# Side-chain changes in a minibinder against an Arthrobacter DUF3516 protein

The surface covered by the binder was largely helical, with hydrophobic patches set among charged side chains, many of them arginines. It belonged to a DUF3516 domain-containing protein from an unclassified Arthrobacter, and the binder was a helical chain of 70 residues. All structures were computed, and every statement about binding is a prediction drawn from a modeled interface, not a measurement.

Target sequence, possibly one domain of the protein: EWLGELIRQVDSSLLDEWTRLTTLGPDGLPGTPDVVELPEEPPSVTTNERAFRVMVRNEMFQRVKLFADEQDEALGALDAESGWTADRWAAAMDGYFGDYEDIDDGPQARGLDLLLIEKQPGTWKVRQILKDPDGNNDWGINAQIDLAASDNAGTPVVRIVGVGAP

Starting binder: HNRESYRIILRYARLFEKMPKKEAKELADKILEKFPDEEIADEIYLFYLYLKKDKEAARKEMEEYEALLQ

The predicted pose of the binder on its target:
Amino acid sequence: EWLGELIRQVDSSLLDEWTRLTTLGPDGLPGTPDVVELPEEPPSVTTNERAFRVMVRNEMFQRVKLFADEQDEALGALDAESGWTADRWAAAMDGYFGDYEDIDDGPQARGLDLLLIEKQPGTWKVRQILKDPDGNNDWGINAQIDLAASDNAGTPVVRIVGVGAP
Amino acid sequence: HNRESYRIILRYARLFEKMPKKEAKELADKILEKFPDEEIADEIYLFYLYLKKDKEAARKEMEEYEALLQ
């Protein structure tokens, strides 16, 4: 039902509306190039929790894609600071691929039901479920999102806790 | 998600490709605000983030969605 409403909004000239926003200044006059030079980086990425959740989803799913492609070196480059080096990721891959042939890393695996978030003071505990071909959904990537470090970095700071089945 | 969801997501992704970053952010933020409980709005915002960070990765992801519509 709401998809039909969103489709109508897309068919209304969103590009034209966006163009009007970019060519009009705050006073309603045509804008100049100088109006579009606003700061690109807000100081606190965790302030908008909805947008921050999307950023966290992106960070976790990037790891799903790399895991599915068995890119242990790339994962190690992302997570070595939390102790998750390429060797540790490779060991987790050995465990997972001993049980299952692959992981769904496409759009169908991005569902919100596959990313569990528990908010705690200063941290979000997250579990990204790996969608296996048998539908068991028992393996996951467990991480803690350090909120203060994320605000400092301007992006989610992910600290891997574990990779496996409960 | 269904085929219509993937079509909508792709239309916004293609729109974001043509927009300057500031304006794309404003549109992406408005979509999240207007549809606070809809997962598809999160998917649209995700493509804005992909395009901001790495256009080639965003394009590869768009191709996966396009394949689902074949």

Each round made one change to the incumbent, the best design so far, and was judged against it.

## Round 1. Isoleucine 44 to leucine

Ile44, in the binder's third helix, had no steady contact with the target. Changing it to leucine brought a predicted loss, and the starting design stayed. Leucine made no steady contact either. Binder Glu39 lost a hydrogen bond to the backbone of target Leu112 while other contacts formed, so the effect was probably indirect.

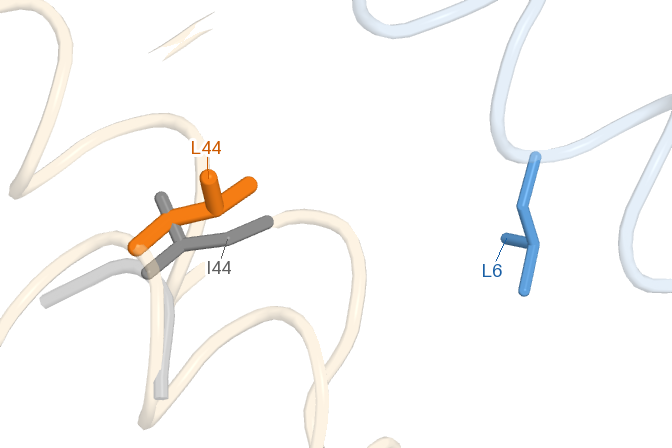
Isoleucine 44 to leucine near target Leu6, with the old side chain gray, the new one orange and target residues blue. These views use one predicted model apiece and draw its polar contacts as dashes; the description keeps to bonds found in a majority of the models.

## Round 2. Glutamate 64 to glutamine

In the fourth helix, binder Glu64 formed a salt bridge with target Lys65 and rested against Pro107. With glutamine, predicted affinity was essentially unchanged, and the incumbent stood. The pose shifted, but Gln64 still met Pro107 and hydrogen-bonded to Lys65, suggesting that the charge was dispensable.

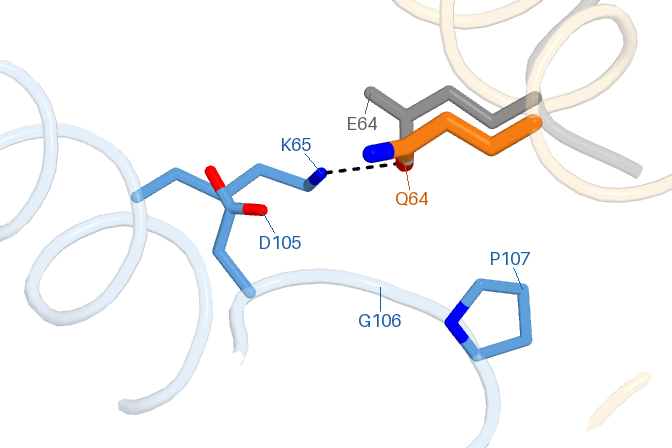
Glutamate 64 to glutamine, with target Lys65, Asp105, Gly106 and Pro107.

## Round 3. Aspartate 42 to glutamate

Asp42, in the binder's third helix, paired with target Arg50, Arg53 and Arg57 and touched Val54. Glutamate gave a predicted gain and entered the incumbent. It retained all these contacts and also packed against Arg50. The extra methylene probably added contact surface while keeping the carboxylate within the arginine cluster.

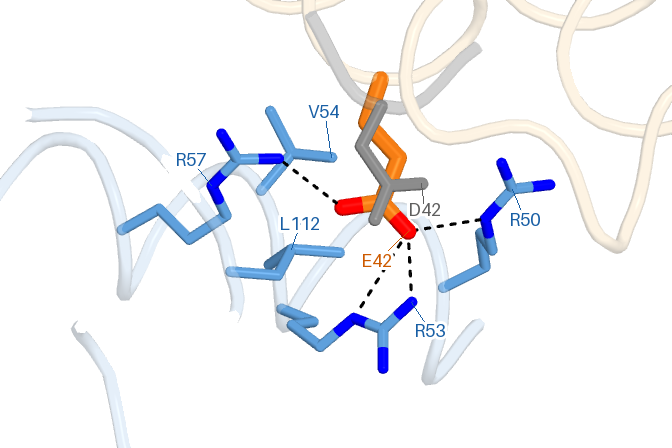
Aspartate 42 to glutamate, with target Arg50, Arg53, Val54 and Arg57.

## Round 4. Tyrosine 50 to tryptophan

Further along that helix, Tyr50 hydrogen-bonded to target Arg110. Tryptophan left predicted affinity about level and was not kept. In a shifted pose, it lay against Arg110 and hydrogen-bonded to target Asn58. Contacts were both made and broken elsewhere, and the exchanges may have canceled out.

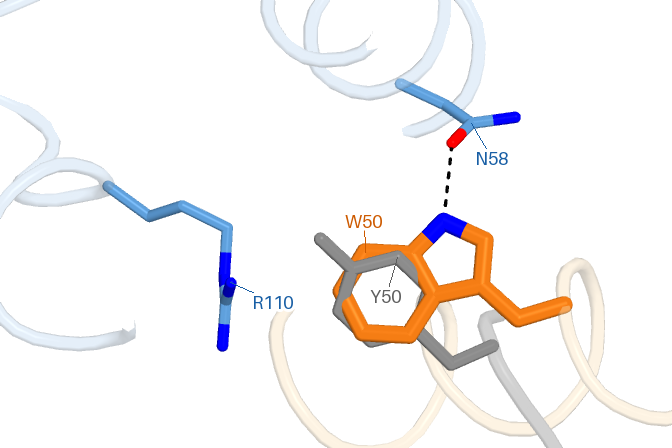
Tyrosine 50 to tryptophan, with target Asn58 and Arg110.

## Round 5. Glutamate 43 to alanine

Binder Glu43 formed another salt bridge with target Arg57. Predicted affinity was lower with alanine, which was discarded. Ala43 had no steady target contact, and binder Glu39 also lost its bridge to Arg57. Leaving that arginine with fewer acidic partners was the likely cost.

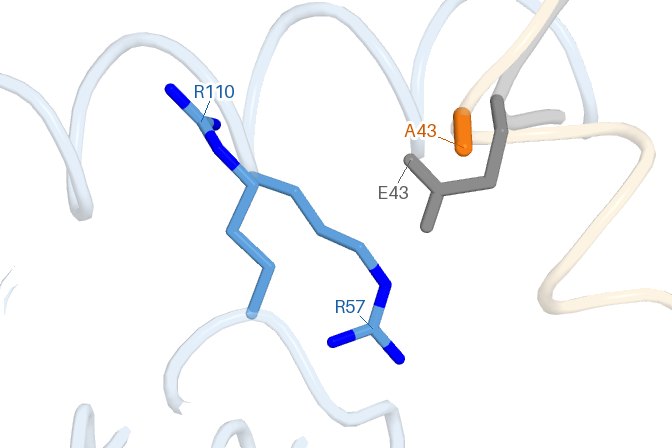
Glutamate 43 to alanine, with target Arg57 and Arg110.

## Round 6. Phenylalanine 35 to tryptophan

Phe35, in the loop after the binder's second helix, packed against target Leu6 and Ile7, and its backbone hydrogen-bonded to Arg50. Tryptophan made little predicted difference, so phenylalanine remained. The pose moved and the Ile7 contact disappeared, but the Leu6 contact and backbone bond survived. A larger ring was apparently tolerated.

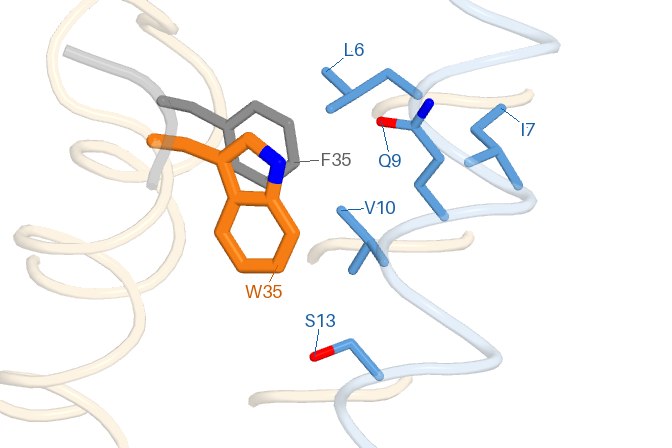
Phenylalanine 35 to tryptophan, with target Leu6, Ile7 and Val10.

## Round 7. Tyrosine 65 to asparagine

The binder's Tyr65, in the fourth helix, lay against Pro107 of the target. Asparagine caused a large predicted loss and was rejected. It still touched Pro107, but the pose shifted, and binder Glu64 lost contact with that proline. Aromatic rings stack well on proline, and a small amide was probably a poor substitute.

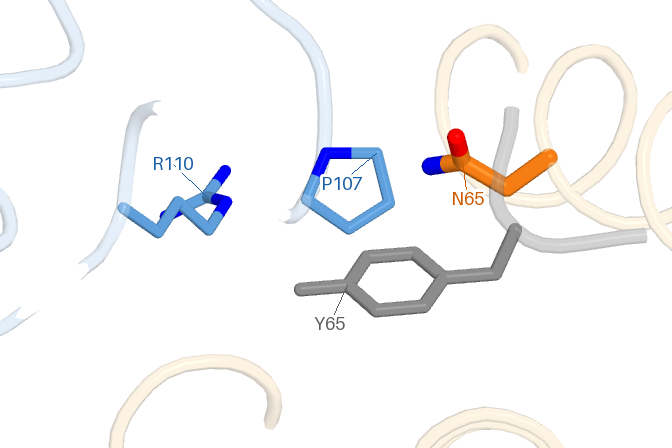
Tyrosine 65 to asparagine, with target Pro107 and Arg110.

## Round 8. Methionine 19 to tryptophan

Met19, in the loop between the binder's first two helices, touched target Trp18. Predicted affinity was far lower with tryptophan, and the incumbent held. The variant could not be placed reliably on the target, so its contacts were unknown. A rigid indole may not have fitted where flexible methionine did.

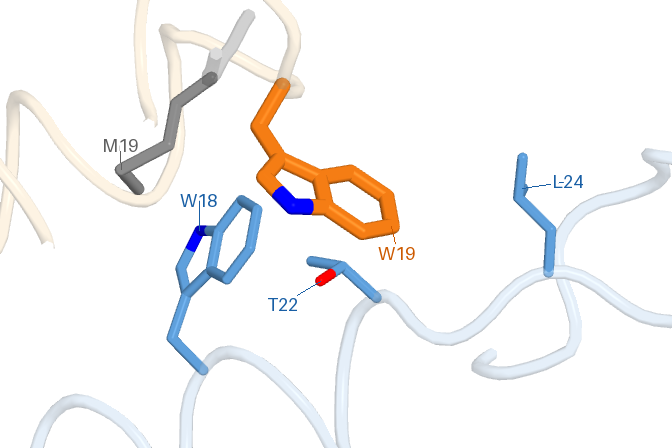
Methionine 19 to tryptophan, the variant overlaid on the earlier pose, with target Trp18, Thr22 and Leu24.

## Round 9. Leucine 32 to tryptophan

In the second helix, binder Leu32 packed against target Arg50 and Ala51 and made a backbone hydrogen bond to Arg50. The change to tryptophan produced a large predicted loss and was dropped. No dependable arrangement of the complex emerged. Crowding beside Arg50 was a plausible but unconfirmed cause.

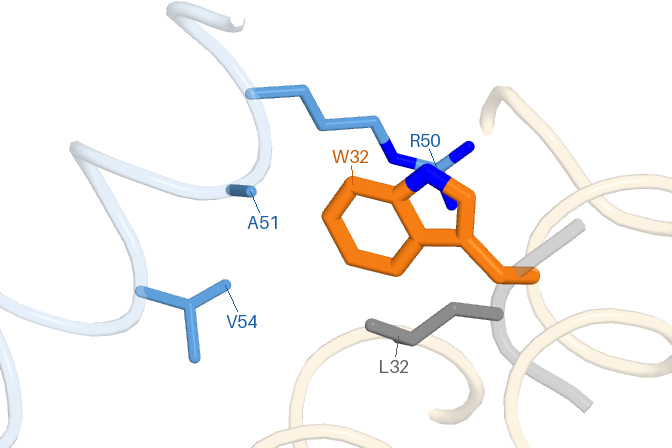
Leucine 32 to tryptophan, with target Arg50, Ala51 and Val54.

## Round 10. Tyrosine 50 to alanine

Binder Tyr50, hydrogen-bonded to target Arg110, was next changed to alanine. There was no clear predicted gain or loss, and tyrosine stayed. Ala50 only grazed target Asn58. Since both a larger and a much smaller residue were tolerated, neither the ring nor its hydrogen bond seemed essential.

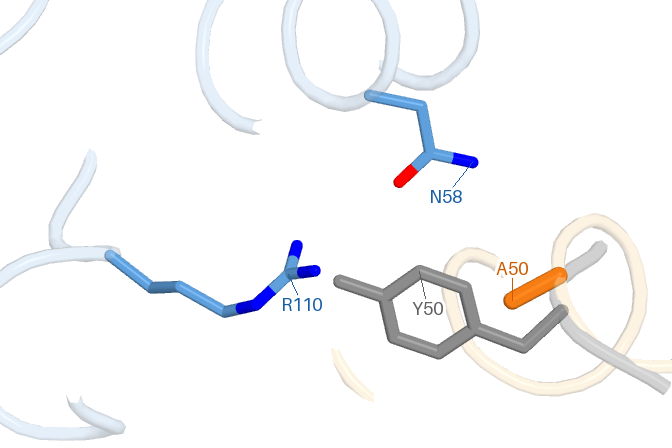
Tyrosine 50 to alanine, with target Asn58 and Arg110.

## Round 11. Phenylalanine 35 to arginine

Arginine replaced binder Phe35, which touched target Leu6 and Ile7 and bonded to Arg50 through its backbone. The result was a predicted loss, leaving the incumbent in place. The pose shifted, and only the backbone bond persisted. A positive charge may have been ill suited to a site between hydrophobic residues and a target arginine.

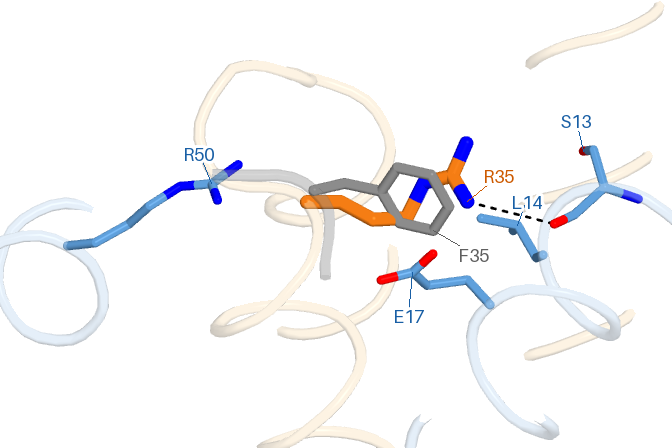
Phenylalanine 35 to arginine, the old binder overlaid on the new pose, with target Ser13, Leu14, Glu17 and Arg50.

## Round 12. Glutamate 43 to aspartate

Binder Glu43, the partner of target Arg57, was shortened to aspartate. Predicted affinity was higher, and this design became the incumbent. Asp43 preserved the salt bridge, perhaps with less flexibility to surrender. Binder Tyr12 gained contact with target Leu14, but that had also happened without benefit in earlier rounds, so the contacts did not fully explain the gain.

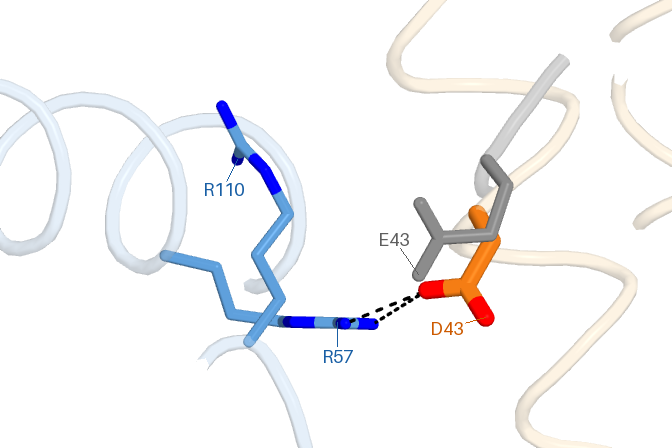
Glutamate 43 to aspartate, with target Arg57 and Arg110.

## Round 13. Phenylalanine 35 to proline

In the new incumbent, Phe35 rested on target Trp2 and Leu6 and retained its backbone bond to Arg50. Proline lowered predicted affinity and was set aside. It scarcely reached Arg50, and the backbone bonds from binder Leu32 and Pro36 to that arginine vanished too, although binder Glu38 gained a salt bridge to it. Proline probably distorted the loop.

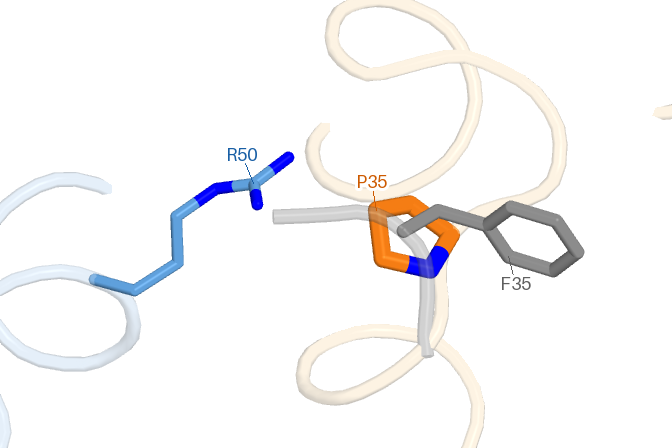
Phenylalanine 35 to proline, the old binder overlaid on the new pose, with target Arg50.

## Round 14. Leucine 46 to serine

Leu46, in the binder's third helix, packed against target Val54 and Asn58. Serine yielded a large predicted gain and was carried forward. It hydrogen-bonded to Asn58 through both side chain and backbone, and binder Glu61 gained packing against target Arg110. A small hydroxyl group probably suited the asparagine's amide better than leucine had, and may have let the helices sit closer.

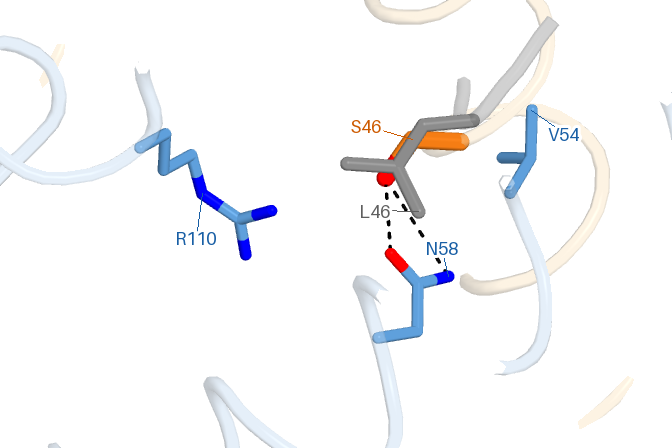
Leucine 46 to serine, with target Val54, Asn58 and Arg110.

## Round 15. Isoleucine 40 to glutamate

Ile40, early in the same helix, had no lasting target contact. Predicted affinity held roughly steady with glutamate, which was not adopted. Glu40 likewise found no stable partner, suggesting that extra negative charge offered little without a basic residue to pair with.

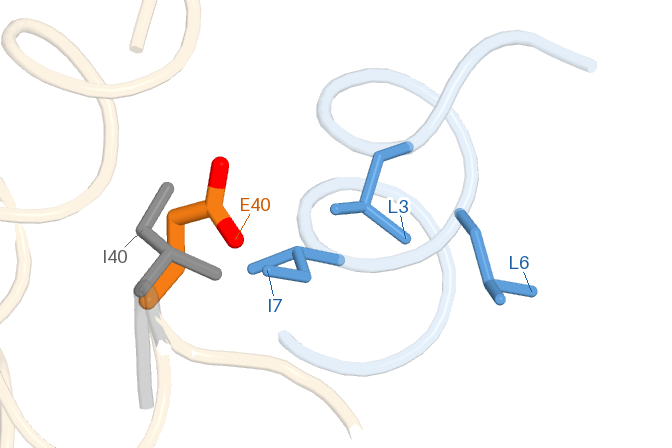
Isoleucine 40 to glutamate, with target Leu3, Leu6 and Ile7.

## Round 16. Phenylalanine 35 to tyrosine

Binder Phe35 now touched target Leu6 and Val10, alongside its backbone bond to Arg50. Tyrosine was neutral in predicted affinity, and the incumbent was retained. Only the backbone bond remained, so lost packing alone could not account for the results with arginine and proline. An aromatic residue may instead have helped maintain the loop's shape.

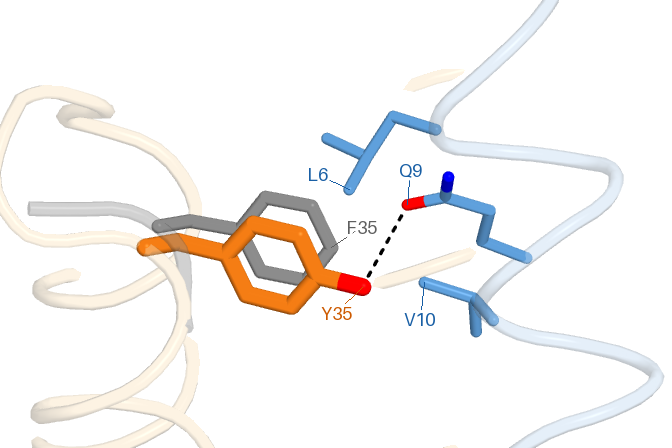
Phenylalanine 35 to tyrosine, with target Leu6, Gln9 and Val10.

## The final design and the target's preferences

The best design came from round 14 and combined three changes in the third helix: aspartate 42 to glutamate, glutamate 43 to aspartate and leucine 46 to serine. Its interface was modeled with confidence, and its predicted affinity was far higher than at the start.

Final binder: HNRESYRIILRYARLFEKMPKKEAKELADKILEKFPDEEIAEDIYSFYLYLKKDKEAARKEMEEYEALLQ

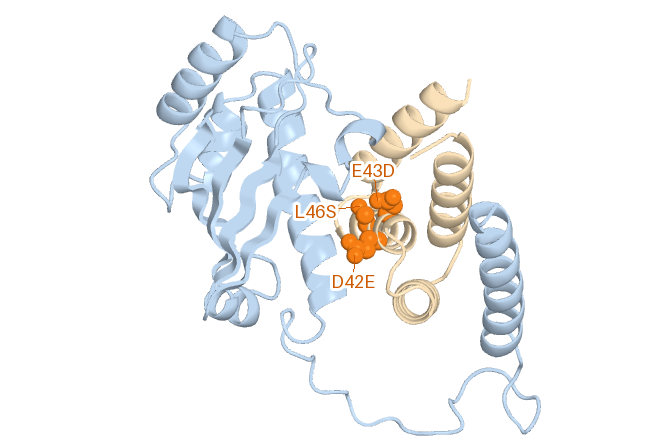
The final complex, with the target pale blue, the binder pale orange and the changed side chains as orange spheres.

The predictions favored acidic side chains facing the target's arginine cluster: glutamate at binder position 42, reaching Arg50, Arg53 and Arg57, and aspartate at 43, paired with Arg57. They also favored a small hydrogen-bonding residue at 46, opposite target Asn58. Around this polar center, they supported keeping binder Leu32 and an aromatic residue at 35, in the segment whose backbone held target Arg50, together with Tyr65 against target Pro107 and Met19 against target Trp18. Binder positions 40, 50 and 64 tolerated the alternatives tried.

The changes to avoid, by the same predictions, were tryptophan at binder position 19 or 32, asparagine at 65, arginine or proline at 35, removal of the acid at 43, and leucine at 44, even though that position had no steady target contact.